# Side-chain swaps in a nanobody against a retroviral aspartyl protease

The target was a retroviral aspartyl protease from a Nitrospirota bacterium.

Target sequence: MSTFTTRIRVSYPARPSASREIELVVDTGATLTKLPSELLADLGITPTSKKQMVLADSSIITREAGHAWIAIDGTADLVPVSFGARGEPPLLGATALEILGFVVDPIDQKLVPRPLRDK

Starting nanobody, numbered sequentially along the chain: QVQLVESGGGLVQAGGSLRLSCAVSGRTYSIRAMGWFRQAPGKEREFVAGIRWWLGNTYVADSAKGRFTISRDNAKNSVYLQMDSLKPEDTALYYCAAEDVSSSNDLGRESSYAYWGQGTQVTVSS

All structures and outcomes here are computed predictions, and none was checked by experiment.

Variant 1. Introduced into the binder, Ile31→Asp + Val101→Phe gave a severely compromised predicted affinity. Ile31 in CDR1 had no steady contact, but Val101 in CDR3 had packed against target strand residues Arg7, Glu21, Ile22 and Glu23, its backbone hydrogen-bonded to Arg7. No reliable pose emerged, perhaps because phenylalanine crowded that site. The starting design remained the parent sequence.

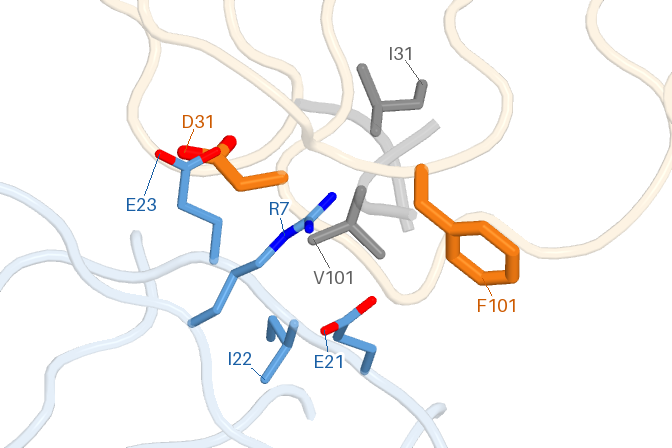
Val101→Phe and Ile31→Asp near target Arg7, Glu21, Ile22 and Glu23, with old side chains gray, new ones orange and target residues blue. Each close-up shows one of several predicted models, with close polar atoms joined by dashes; the text goes by what most predictions agree on, which may be fewer bonds.

Variant 2. Judged against the parent sequence, the Arg27→Ser + Trp54→Phe variant's modelled hold was far looser. Serine removed a CDR1 charge near the like-charged target Arg20, while phenylalanine shrank the CDR2 ring that had covered the target's Gly87–Pro90 loop. The binder could not be placed with confidence, leaving the cause unclear.

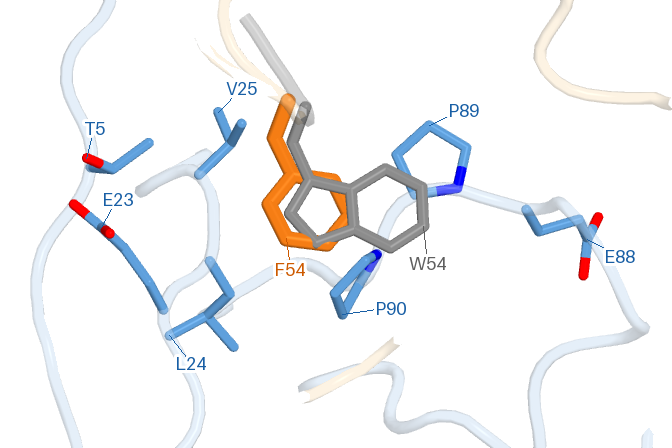
Trp54→Phe beside target Glu88, Pro89 and Pro90.

Variant 3. Relative to the parent sequence, Tyr29→Ile + Trp54→His + Ser102→His seemed to strongly disfavor predicted complex formation. Tyr29 in CDR1 had rested on target Pro36 and helix residues Glu38 and Leu39, hydrogen-bonding to Asp42, whereas Ser102 in CDR3 only grazed target Arg7 and Glu21. Giving up two large aromatic side chains may explain why no dependable pose remained.

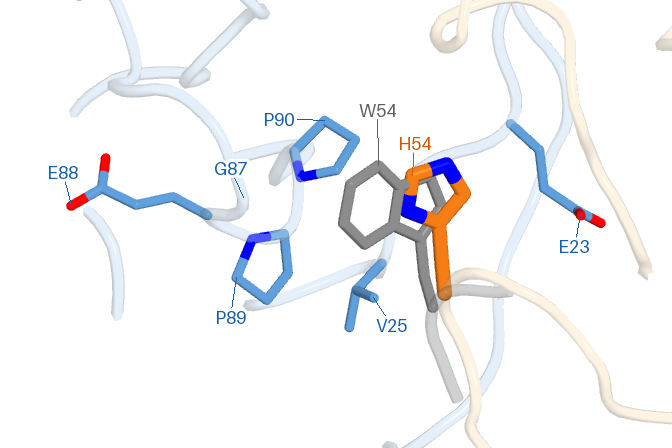
Trp54→His, overlaid on the earlier pose, beside the target's Gly87–Pro90 loop.

Variant 4. Under Tyr29→Phe + Leu55→His, interaction with the target was predicted to be heavily disfavored. Phenylalanine lacked the hydroxyl for bonding to target Asp42, and histidine put a polar ring where CDR2's Leu55 had lain against target Phe4 and Thr5. Either could have left the complex unresolved.

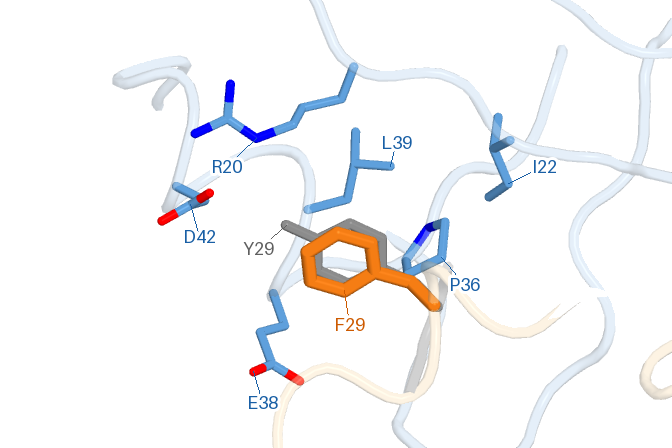
Tyr29→Phe near target Pro36, Glu38, Leu39 and Asp42.

Variant 5. Introducing Gly26→Ala + Leu55→Arg sharply lowered the computed affinity, and no credible pose was found. Gly26 in CDR1 had only brushed target Glu38. Arginine plausibly suited Leu55's nonpolar contact with target Phe4 poorly, although alanine may also have constrained the CDR1 backbone.

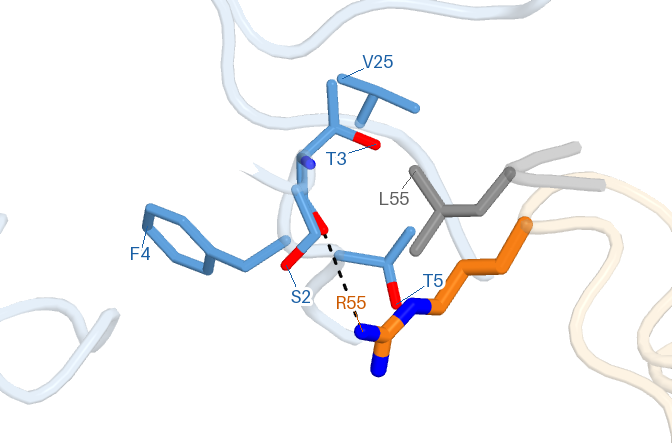
Leu55→Arg near target Thr3, Phe4 and Thr5.

Variant 6. With Thr28→Val + Tyr29→Lys + Arg32→Val, the modelled hold was much looser than the parent sequence's, and the placement uncertain. Thr28 in CDR1 had no stable partner, but nearby Arg32 had formed a salt bridge with target Glu23, while lying close to the like-charged Arg7. Valine could not make that bridge, and lysine offered no ring for the target helix.

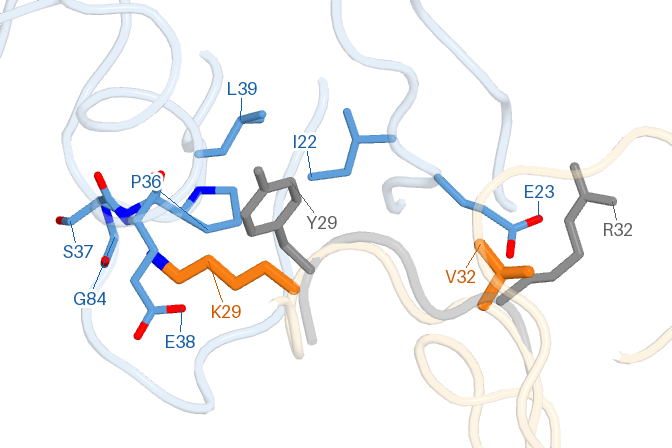
Tyr29→Lys and Arg32→Val, overlaid on the earlier pose, near target Glu23, Pro36, Glu38 and Leu39.

Variant 7. Arg32→Leu + Leu55→Lys + Val101→Leu seemed to greatly disfavor complex formation in the model. The swaps removed the charge facing target Glu23, added one beside target Phe4 and enlarged the side chain against the target strands. With no trustworthy pose, their effects could not be separated.

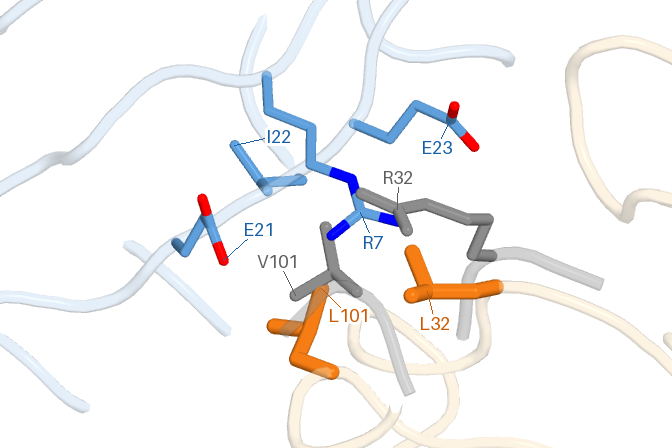
Val101→Leu and Arg32→Leu near target Arg7, Glu21, Ile22 and Glu23.

Variant 8. Under Tyr29→Trp + Arg32→Ser, predicted interaction was essentially unaffected. Trp29 kept the packing on target Pro36, Glu38 and Leu39 but not the bond to Asp42. Ser32 gave up both the bridge to target Glu23 and the likely repulsion from Arg7. Elsewhere, binder Leu55 reached target Thr3, the binder's Ser103 backbone bonded to target Arg7, and binder Trp54 slipped off target Gly87. Gains and losses may have balanced, and the parent sequence stayed.

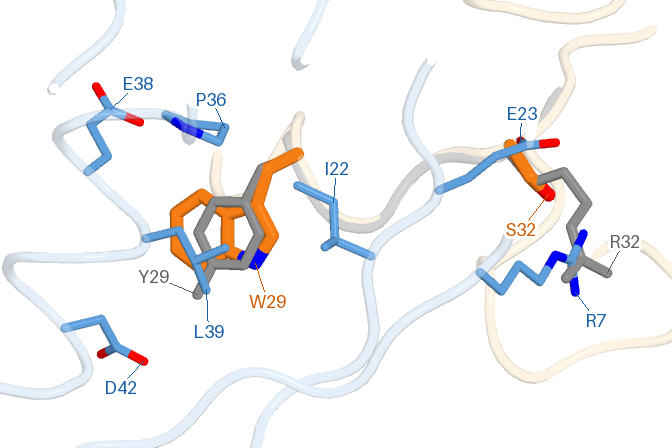
Tyr29→Trp and Arg32→Ser near target Arg7, Glu23, Pro36, Glu38, Leu39 and Asp42.

Variant 9. Introduced together, Thr28→Val + Tyr29→Phe + Arg32→Leu + Leu55→Ile left the predicted affinity badly compromised, without a convincing pose. The swaps removed the groups bonding to target Asp42 and Glu23 and reshaped the side chain on Phe4. Variant 8 had tolerated losing both bonds, so their loss alone was an unlikely explanation.

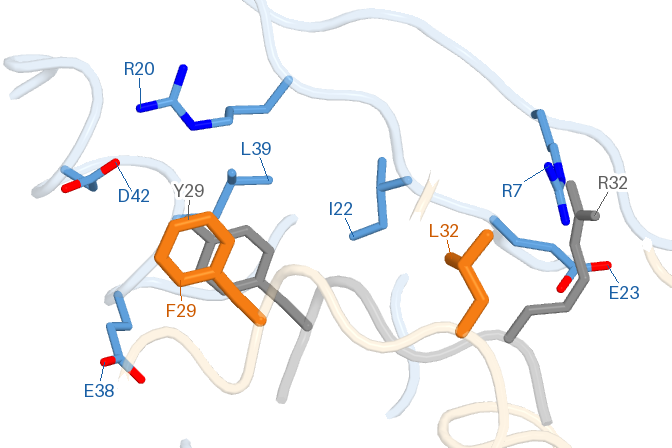
Tyr29→Phe and Arg32→Leu near target Glu23, Glu38, Leu39 and Asp42.

Variant 10. Judged against the parent sequence, Arg27→Glu + Tyr29→Phe + Arg32→Asn + Leu55→Val had a far looser computed hold. Glutamate might have complemented target Arg20, but the other swaps trimmed side chains contacting target Asp42, Glu23 and Phe4. No settled pose showed which mattered.

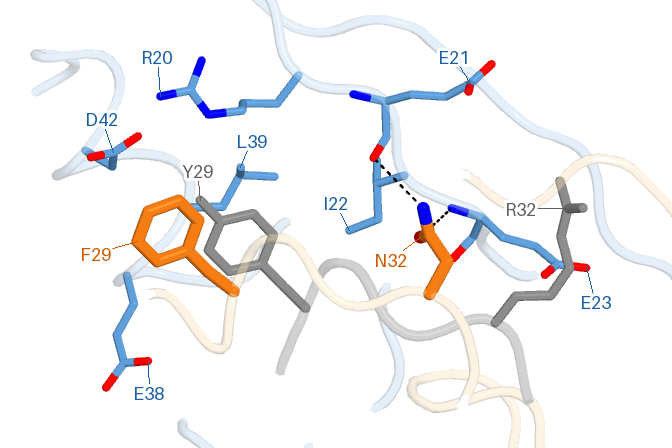
Tyr29→Phe and Arg32→Asn near target Arg20, Glu23, Leu39 and Asp42.

Variant 11. Relative to the parent sequence, Leu55→Val + Ser102→Asp seemed to disfavor predicted complex formation. The shorter Val55 lost target Phe4 and only skimmed Thr3, Thr5 and Val25, while binder Trp54 lost target Gly87. Asp102 placed a negative charge near target Glu21. Thinner packing and repulsion probably both counted.

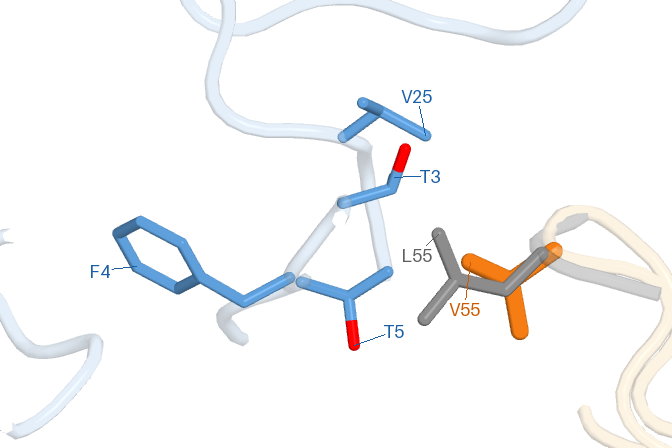
Leu55→Val near target Thr3, Phe4, Thr5 and Val25.

Variant 12. Under Trp54→Ile + Gly108→Thr, interaction was predicted to be favored. Ile54 left most of the target loop, keeping Pro90 and packing on Thr5 and Glu23 instead, and the binder's Ser103 backbone bonded to target Arg7. Position 108 in CDR3 made no lasting contact before or after, so any contribution was presumably indirect. This variant became the parent sequence.

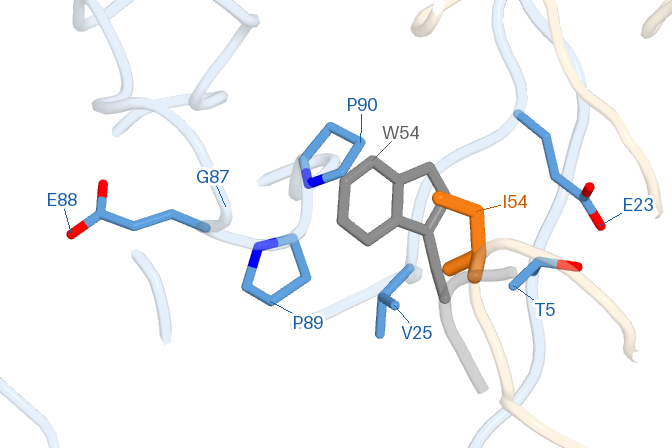
Trp54→Ile among target Thr5, Glu23 and the Gly87–Pro90 loop.

Variant 13. Introduced into the new parent sequence, Thr28→Glu + Arg32→Ser + Ser102→Thr improved the predicted affinity. Glu28 formed a salt bridge with target loop residue Arg86. Arg32, by then no longer bridging to target Glu23, gave way to a small neutral side chain beside target Arg7, though binder Arg52 now lay near that charge. Thr102, like serine, scarcely met the target. Better charge matching was a plausible cause, and all three swaps were kept.

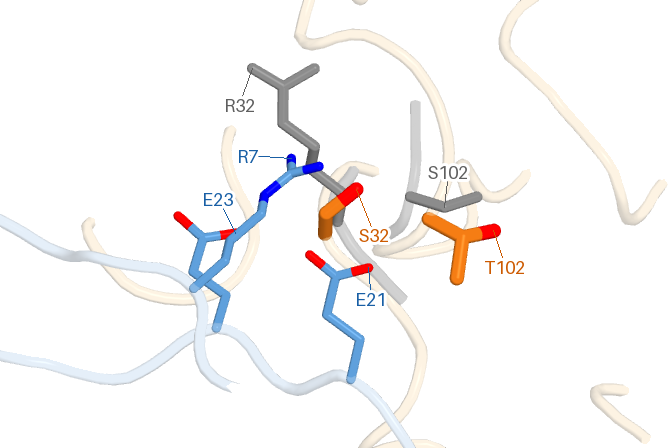
Arg32→Ser and Ser102→Thr near target Arg7, Glu21 and Glu23.

Variant 14. Judged against that parent sequence, the Ser32→Met + Thr102→Glu + Asn105→Ser variant's modelled hold was far looser. Met32 packed on target Arg7 and Glu23, while binder Val101 lost its packing on both, suggesting displacement. Glu102 found no steady partner, and Ser105 in CDR3 lacked asparagine's hydrogen bond to target Arg7. The swaps were dropped.

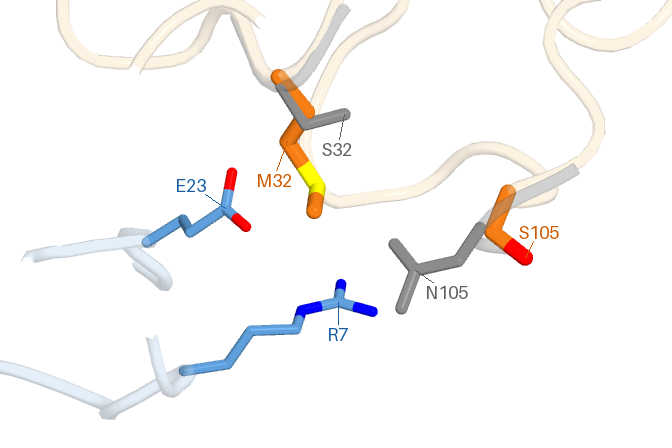
Ser32→Met and Asn105→Ser near target Arg7 and Glu23.

Variant 15. Tyr29→Asp + Val101→Trp + Asn105→Tyr seemed to strongly disfavor modelled complex formation, yielding no reliable pose. Tyr29 had been bonding to target Arg20 as well as Asp42, and aspartate put a negative charge by the acidic helix. Bulky rings at binder positions 101 and 105 may also have crowded target Arg7. The parent sequence was unchanged.

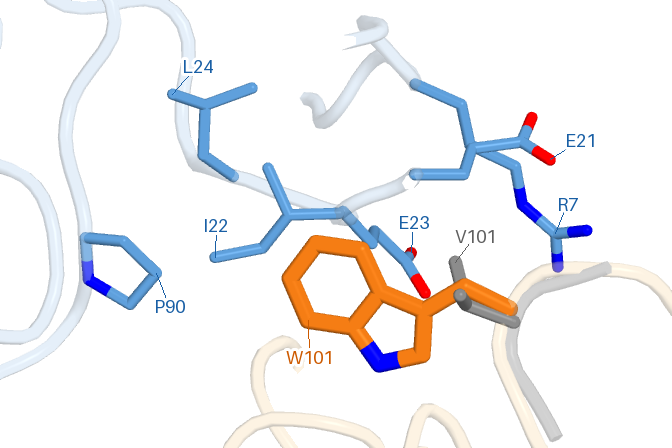
Val101→Trp, overlaid on the earlier pose, near target Arg7, Glu21, Ile22 and Glu23.

Variant 16. Under Ile54→Trp + Glu99→Leu + Asp100→Leu + Asn105→Asp, predicted interaction was favored, and the swaps were retained. Trp54 again covered target Gly87–Pro90, and Asp105 turned a hydrogen bond with target Arg7 into a salt bridge. CDR3 positions 99 and 100 still had no steady contact. Binder Glu28 traded its bridge to target Arg86 for a bond to the Gly87 backbone, while the binder's Gly26 backbone bonded to target Arg86 and its Ser32 to target Arg7. No single swap could be credited.

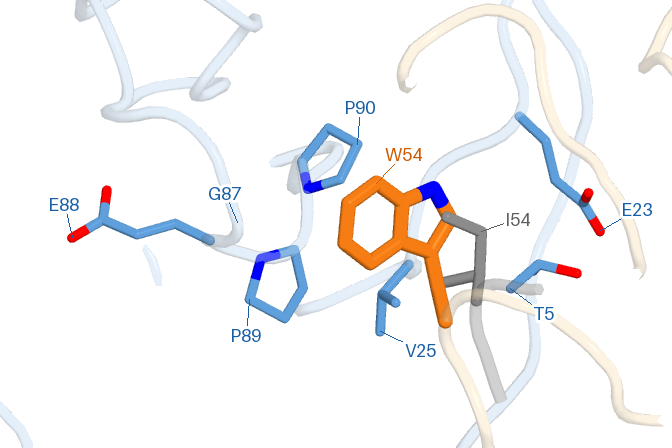
Ile54→Trp beside target Thr5, Glu23 and the Gly87–Pro90 loop.

Variant 16 was the best design overall, with a confidently modelled interface and predicted binding far better than at the start. It carried Thr28→Glu + Arg32→Ser + Glu99→Leu + Asp100→Leu + Ser102→Thr + Asn105→Asp + Gly108→Thr.

Final sequence: QVQLVESGGGLVQAGGSLRLSCAVSGREYSISAMGWFRQAPGKEREFVAGIRWWLGNTYVADSAKGRFTISRDNAKNSVYLQMDSLKPEDTALYYCAALLVTSSDDLTRESSYAYWGQGTQVTVSS

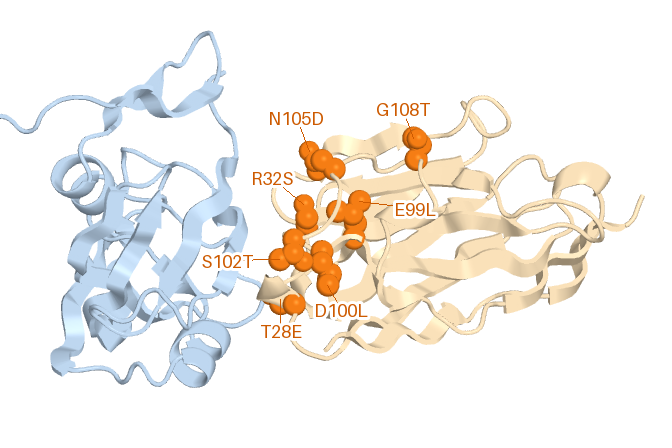
The final complex, with the target pale blue, the binder pale orange and side chains differing from the start as orange spheres.

The predictions favored a binder with a large aromatic at 29 against the target helix, leucine at 55 on target Phe4, and a compact valine at 101 on the target strands. Binder position 54 accepted tryptophan on the target's Gly87–Pro90 loop or isoleucine shifted toward Thr5 and Glu23. Around this packing, the models favored serine at 32 and aspartate at 105 for target Arg7, glutamate at 28 near target Arg86, and arginine at 27, which ended up paired with target Asp42.

Since swaps always came in groups, the cautions are inferences. The predictions argued against enlarging Val101, shortening or charging Leu55, replacing Tyr29 with anything tried except tryptophan, and placing an acid at 102 near target Glu21.